The target is an ADP-ribosylating transferase.

Target sequence: MVKDWIPISHDNYKQVQGPFYHGTKANLAIGDLLTTGFISHFEDGRILKHIYFSALMEPAVWGAELAMSLSGLEGRGYIYIVEPTGPFEDDPNLTNKRFPGNPTQSYRTCEPLRIVGVVEDWEGHPVELIRGMLDSLEDLKRRGLHVIED

Starting minibinder: MKKIDAIYKAFEKMFKHMAEYYLSQPKSLEEMREFVEERIEANKDDLSEEEIEILRKKLEEAKSYEEFKDVLLLLFMLFIPWFIRNFLKFFI

In silico complex, binder last:
């Protein structure tokens, strides 16, 4: 055991430093607020209670690209630098599961995220890869393995 | 098979960040080796004997931070289906 893990919760979230990223199909302006209540593209219209973000860019790239593809839109989507406006916690779906800690640096909040920057210089994935990921997500849906802890 | 190779490449950058997350904390190469061995052992029941042998041989030969990162990268890549199942759901 190399390191003790300290979970991030509403009691200690301020120790986590950004920048934080969020990928989306929405074309937003600096100062806009992203709120909870989005309708899940994957879970048959489920209304999400949390909004998710990461200190790593890679989750945001997937978020932007998959949101565009699942909505039938052309383009790679948008990646924003975001600032949480209230308490946040580790994403329970990716924290202390197969791998200890929060190695993807993934978080969630019930409060809005403020858009504070735009990431313009990023590379999307080849269309073949995106199709492969969509096929994998469709398979999860058919098997009933697509539900997240929200 | 080509789709699977592209998927591995797409996860590679994230997996490198994850390996760096873990390996930034040990104070010595021996602590790094111990951590990586613990990760292999913790996941052995979901790996084939051949996969375990490959990981252990790479770890035995590893002598640097970069080589320990490479062993963790390989371990993470063996669990890409788990990452797809648990990771990509949040972007939808």
């Amino acid at each position: 055991m190399v390191k003790d893990w300290i979970p991030i919760s509403h009691d200690n979230y301020k120790q986590v430093q950004g920048p934080f990223y969020h990928g989306t199909k929405a074309n937003l302006a600096i100062g806009d607020l992203l709120t909870t209540g989005f309708i899940s593209h994957f879970e048959d219209g489920r209304i999400l209670k949390h909004i998710y973000f990461s200190a790593l860019m890679e989750p945001a790239v997937w978020g932007a690209e998959l949101a565009m593809s699942l909505s039938g839109l052309e383009g790679r989507g948008y990646i924003y630098i975001v600032e949480p406006t209230g308490p946040f916690e580790d994403d329970p779906n990716l924290t202390n599961k197969r791998f200890p800690g929060n190695p993807t640096q993934s978080y969630r909040t019930c409060e809005p995220l403020r858009i504070v920057g735009v990431v313009e210089d990023w590379e999307g994935h080849p269309v073949e890869l995106i199709r492969g990921m969509l096929d994998s997500l469709e398979d999860l849906k058919r098997r009933g393995l697509h539900v997240i802890e929200d | 098979m080509k789709k699977i190779d592209a998927i591995y490449k797409a996860f590679e950058k994230m997996f490198k960040h994850m390996a760096e997350y873990y390996l930034s904390q040990p104070k010595s190469l021996e602590e790094m080796r111990e951590f990586v061995e613990e990760r292999i052992e913790a996941n052995k029941d979901d790996l084939s004997e051949e996969e375990i042998e490959i990981l252990r041989k790479k770890l035995e030969e590893a002598k640097s931070y970069e080589e320990f990162k490479d062993v963790l990268l390989l371990l993470f890549m063996l669990f890409i289906p788990w990452f797809i199942r648990n990771f990509l759901k949040f972007f939808i």

All structures and binding effects here are computed predictions, not measurements.

Swapping in p.Pro26Met is predicted to leave the binder about as good as before. Neither side chain at this loop position holds a lasting contact with the target, which may explain the indifference. The starting sequence remains the working design.

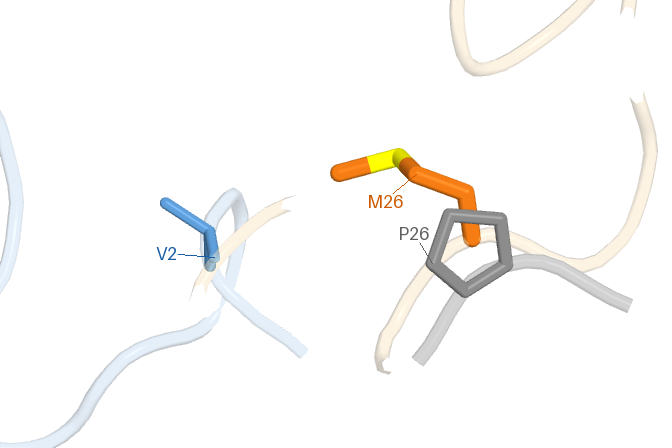
Mutation p.Pro26Met near target Val2, with the old side chain gray, the new one orange and the target blue. Here and below, any dashes link polar atoms that lie close in one sampled model; a bond that most other predictions lack is treated as absent in the text.

The p.Tyr21Thr mutant is expected to lose much of its affinity. Tyr21, in the binder's first helix, lies against target Asn102 and Pro103 and hydrogen-bonds to the Asn102 backbone. Threonine keeps none of this, and the binder shifts. It is probably too short to reach that target loop.

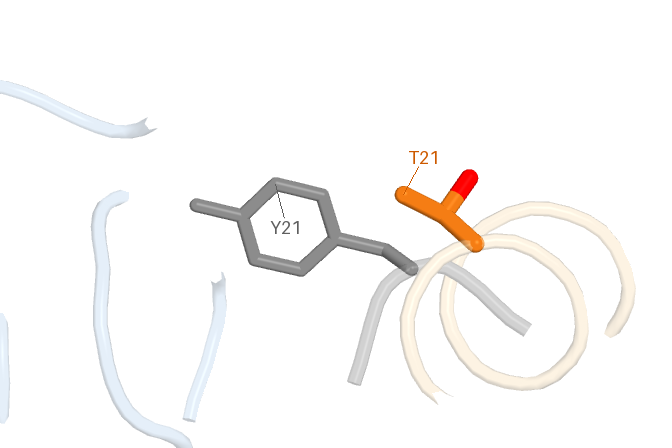
Mutation p.Tyr21Thr, with the old binder overlaid on the new pose and no target residue near enough to draw.

With p.Tyr21Trp in place, the target is engaged better in the model. Tryptophan gives up the hydrogen bond but keeps target Asn102 and Pro103 and adds Val2, Trp5, Gly101 and Gln105. Broad ring coverage apparently outweighs the lost bond. This becomes the working design.

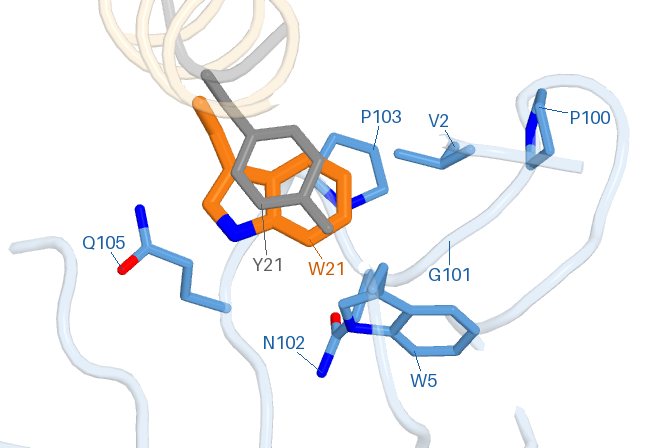
Mutation p.Tyr21Trp among target Val2, Trp5, Pro100 to Pro103 and Gln105.

Next is p.Met18Tyr/p.Glu31Lys, which is computed to bind more weakly than the working design. Tyr18 trades methionine's contact with target Thr104 for Pro100, including a backbone hydrogen bond, while Lys31 loses glutamate's salt bridge to target Lys3. The binder moves, and its Trp21 leaves target Gly101 to Pro103. Either the bulkier ring or the charge reversal could be responsible.

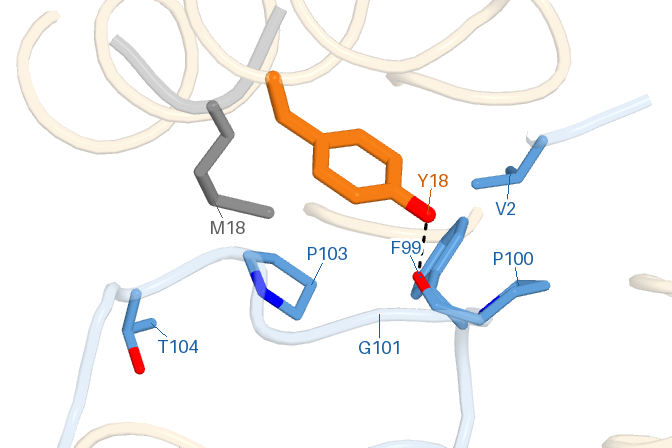
Mutation p.Met18Tyr beside target Phe99, Pro100, Pro103 and Thr104.

Introducing p.Met14Ala/p.Phe87Ile is predicted to make a far weaker binder. In the working design, Met14 rests against target Glu58, and Phe87 against target Leu94 and Thr104. The mutant cannot be placed reliably, so its contacts are unknown. Shrinking side chains on two helices may remove too much support.

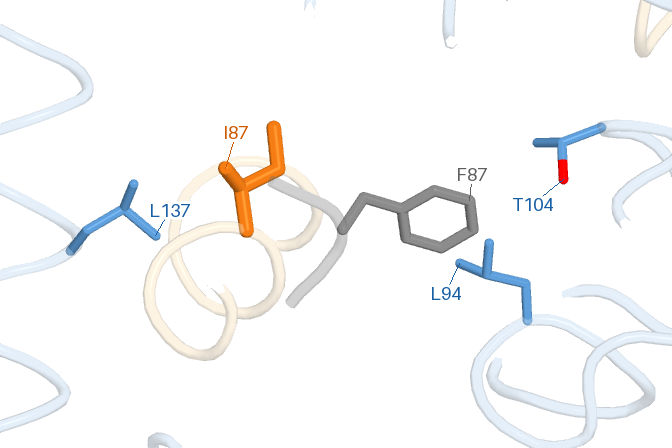
Mutation p.Phe87Ile, overlaid on the earlier pose, with target Leu94, Thr104 and Leu137.

The p.Phe35Tyr/p.Asn43Leu mutant is expected to lose affinity. In the second helix, Phe35 only grazes target Val2, whereas Tyr35 meets target Met1. Leu43 touches target Arg98 and Phe99 but cannot form asparagine's hydrogen bond to Arg98. That arginine may prefer a polar partner, though the mutations are not tested separately.

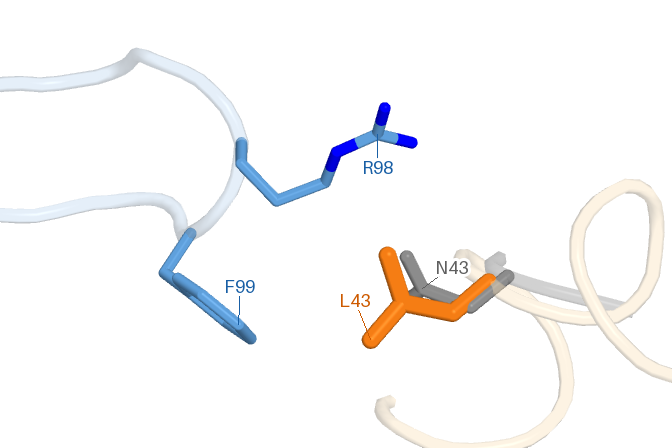
Mutation p.Asn43Leu beside target Arg98 and Phe99.

With p.Met18Leu/p.Ile84Val in place, predicted engagement is far worse. Met18 had contacted target Pro103 and Thr104, and Ile84 target Met133. The model yields no trustworthy arrangement for the mutant. Both substitutions look conservative, but altered branching or reach may matter in a close fit.

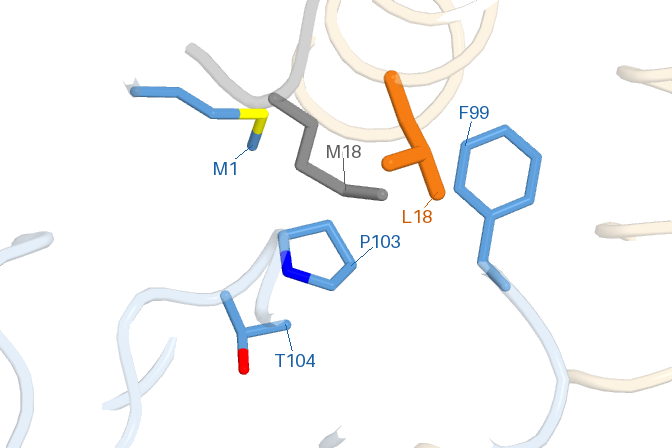
Mutation p.Met18Leu with target Met1, Phe99, Pro103 and Thr104.

Now consider p.Ala10Asp/p.Phe76Glu, modelled to bind much more weakly. Binder position 10 moves from target Trp62 to His125 and Leu129 as the pose changes. Glu76 still meets target Phe99, but with a carboxylate replacing the aromatic ring. Both charges sit against largely nonpolar surfaces, where shedding water is probably costly.

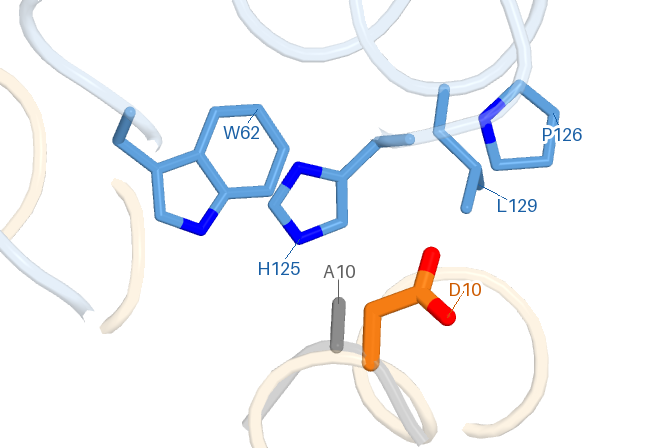
Mutation p.Ala10Asp with target Trp62, His125, Pro126 and Leu129.

Swapping in p.Tyr22Arg/p.Leu88Ala is predicted to weaken the binder greatly. Arg22 retains tyrosine's hydrogen bond to the target Pro100 backbone but loses target Val2 and Pro103. Ala88 gives up leucine's hold on target Trp62 and Met133, merely brushing Leu66 and Leu137. The binder repositions, and the lost nonpolar contact at either site could explain the decline.

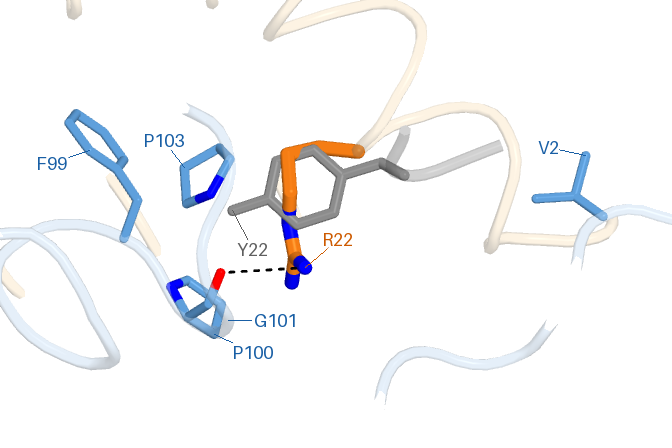
Mutation p.Tyr22Arg with target Val2, Phe99, Pro100, Gly101 and Pro103.

The p.Trp21Phe/p.Lys89Phe mutant is expected to lose affinity. The smaller ring at binder position 21 reaches only target Asn102 and Pro103. Phe89 touches target Ile148 but surrenders lysine's contacts with target Phe42 and His146 and its hydrogen bond to the Leu145 backbone. The result fits a preference for tryptophan at 21 without isolating it.

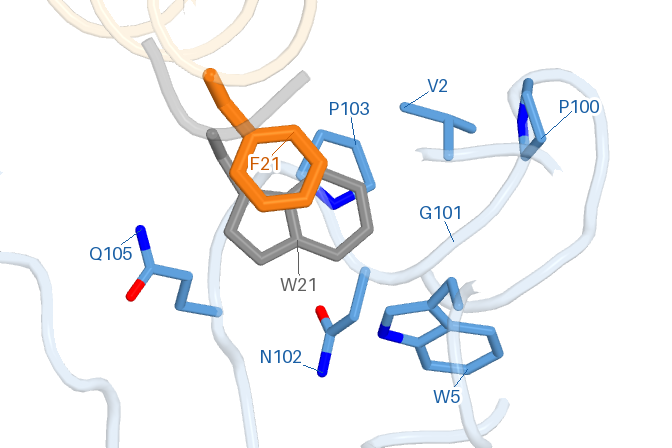
Mutation p.Trp21Phe among target Val2, Trp5, Pro100 to Pro103 and Gln105.

With p.Pro81Glu/p.Phe90Leu in place, the target is predicted to be engaged better. Neither residue at binder position 81 makes a persistent target contact, although removing proline might steady the fourth helix. Leu90 meets the same target residues as phenylalanine: Asn93, Leu94 and Ile148. The contacts offer no clear explanation. Both mutations join Trp21 in the working design.

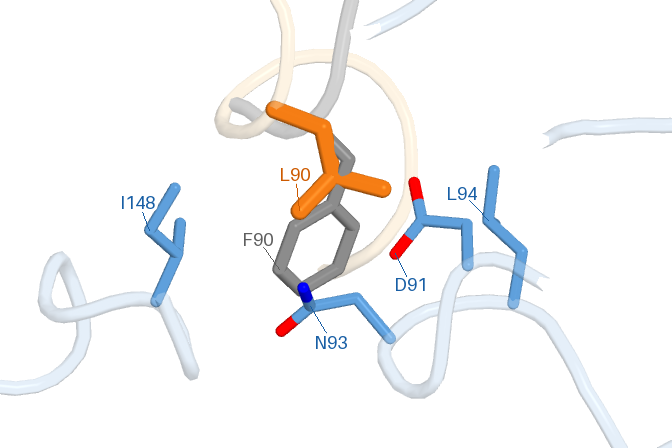
Mutation p.Phe90Leu with target Asp91, Asn93, Leu94 and Ile148.

We then evaluate p.Leu90Phe, which is computed to bind more weakly. This reversion keeps binder Glu81, so it isolates position 90 and shows that leucine is favored in this background. The target partners are again Asn93, Leu94 and Ile148, so leucine may simply suit their shape better.

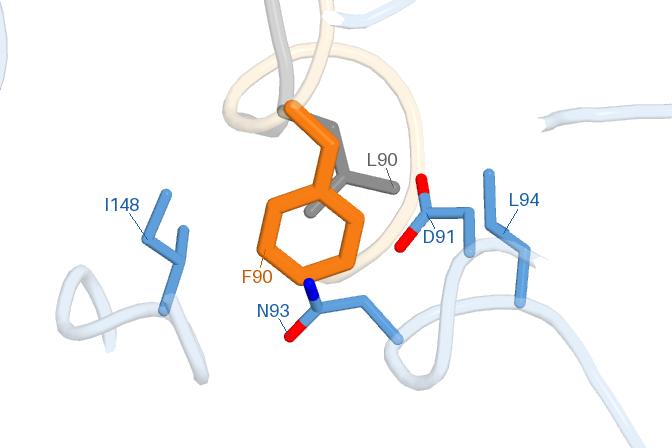
Mutation p.Leu90Phe with target Asp91, Asn93, Leu94 and Ile148.

Introducing p.Lys27Asp/p.Leu90Phe is predicted to leave a weaker binder. Loop position 27 stays clear of the target with either charge. Phe90 keeps target Leu94 but exchanges Asn93 and Ile148 for Pro59 and Ser106. The phenylalanine, already unfavorable alone, could account for the loss.

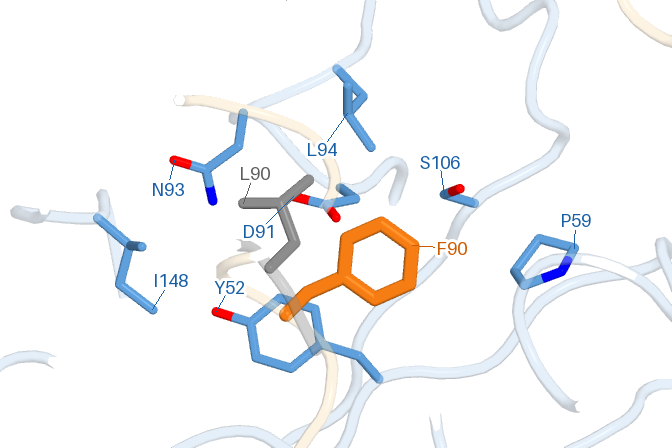
Mutation p.Leu90Phe with target Pro59, Asn93, Leu94, Ser106 and Ile148.

The p.Pro26Gln/p.Ile92Gln mutant is expected to lose affinity. Gln26 gains a hydrogen bond to the target Met1 backbone. The binder's last residue, Ile92, had nestled against target Phe42, Leu66, Leu70 and Leu137, with a backbone hydrogen bond to His41. Gln92 keeps only Phe42 of these and bonds to target Ser40. The new polar contacts seem not to repay the lost hydrophobic ones.

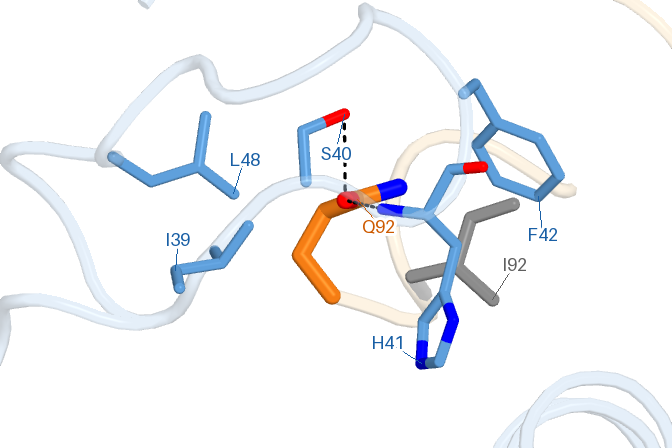
Mutation p.Ile92Gln near target Ser40, His41 and Phe42, with the old binder overlaid on the new pose.

With p.Lys89Gln/p.Ile92Gln in place, the target is engaged about equally well in the model. Gln92 leaves isoleucine's site for target Phe38 and Leu48. Gln89 trades target Leu145 and His146 for Tyr52, Asn93, Ile148 and a hydrogen bond to Asp91. These new contacts may offset the lost ones. The working design is unchanged.

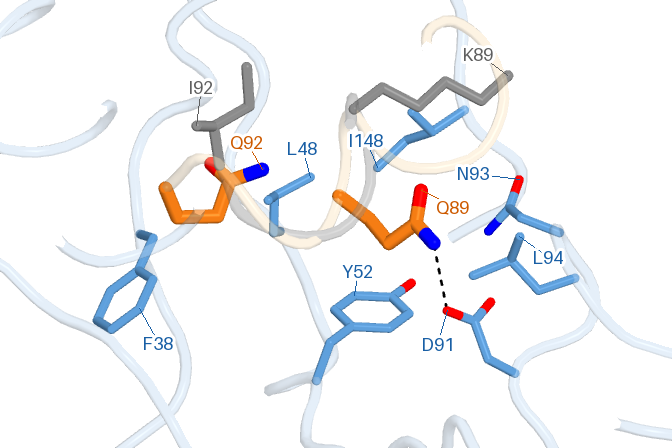
Mutations p.Lys89Gln/p.Ile92Gln near target Phe38, Leu48, Tyr52 and Asp91, with the old binder overlaid on the new pose.

Next comes p.Phe79Trp/p.Leu88Arg, computed to bind far more weakly. Trp79 keeps phenylalanine's target partners, Arg98 and Phe99. Arg88 retains target Leu137 but abandons Trp62 and Met133 for His146 and a hydrogen bond to the Leu145 backbone, and the binder shifts. A charge is probably ill suited to leucine's hydrophobic site, though the larger ring at 79 may contribute.

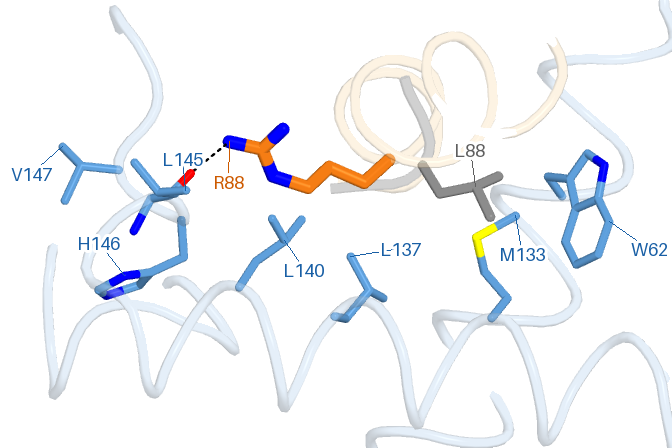
Mutation p.Leu88Arg with target Trp62, Met133, Leu137, Leu145 and His146.

Swapping in p.Ile92Gln alone is predicted to weaken the binder. Glutamine hydrogen-bonds to target Ser40 and His41 and touches Phe42, Leu48 and Ile148, yet loses Leu66, Leu70 and Leu137. This suggests that the leucine cluster rewards a hydrophobic partner, and that binder Gln89 was compensating in the earlier pair.

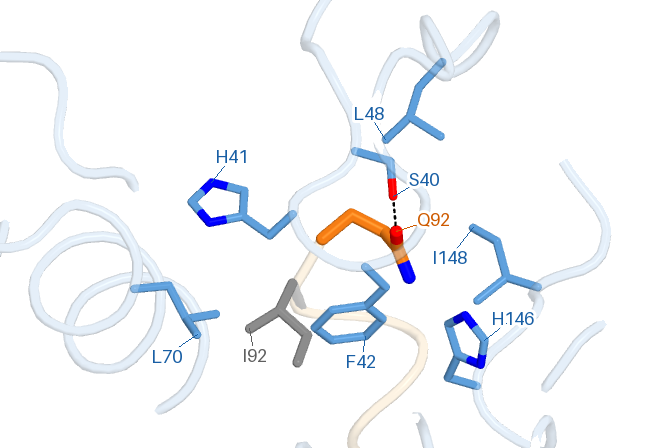
Mutation p.Ile92Gln with target Ser40, His41, Phe42, Leu48 and Leu70.

The p.Leu90Met/p.Phe91Ile mutant is expected to lose affinity. Met90 keeps target Leu94 but swaps Asn93 and Ile148 for Tyr52 and Ser106. Ile91 stays by target Gly63 and gains Leu66, but loses the ring's contacts with Pro59 and Trp62. Either change could loosen the fit.

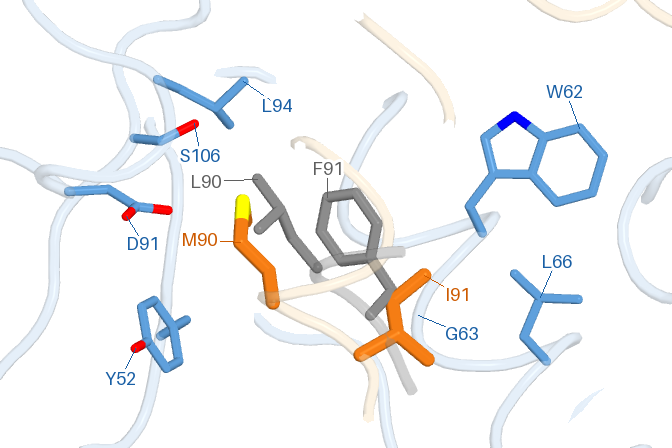
Mutations p.Leu90Met/p.Phe91Ile with target Tyr52, Trp62, Gly63, Leu66, Leu94 and Ser106.

The best design overall carries p.Tyr21Trp/p.Pro81Glu/p.Phe90Leu. It is predicted to bind better than the start, and its interface is modelled with confidence.

Final sequence: MKKIDAIYKAFEKMFKHMAEWYLSQPKSLEEMREFVEERIEANKDDLSEEEIEILRKKLEEAKSYEEFKDVLLLLFMLFIEWFIRNFLKLFI

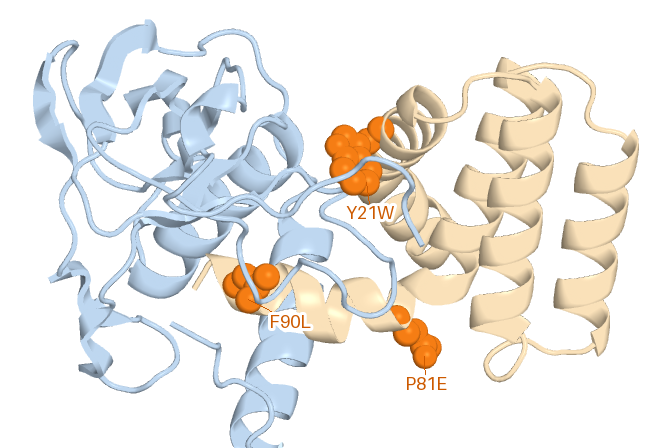
The final complex, with the target pale blue, the binder pale orange and the side chains that differ from the start as orange spheres.

The predictions favor a binder that covers two regions of this target. One is the loop from Arg98 to Gln105, together with nearby Val2 and Trp5. It favors a broad aromatic at binder position 21, with tryptophan the best of those tried. Binder Met18, Tyr22, Phe76 and Phe79 supply further packing, while Asn43 and Asp46 give target Arg98 polar partners.

The other is the largely hydrophobic surface around target Trp62, Leu66, Leu70, Leu94, Met133 and Leu137, met by the binder's C-terminal end. Here the predictions favor leucine over phenylalanine at 90 and isoleucine over glutamine at 92, unless 89 is also glutamine. They also support keeping binder Ile84, Phe87, Leu88 and Phe91, although that evidence comes only from paired mutations.

Overall, the predictions argue against shortening the side chains that reach these surfaces, placing charges against nonpolar patches, and trading snug hydrophobic contact for an extra hydrogen bond.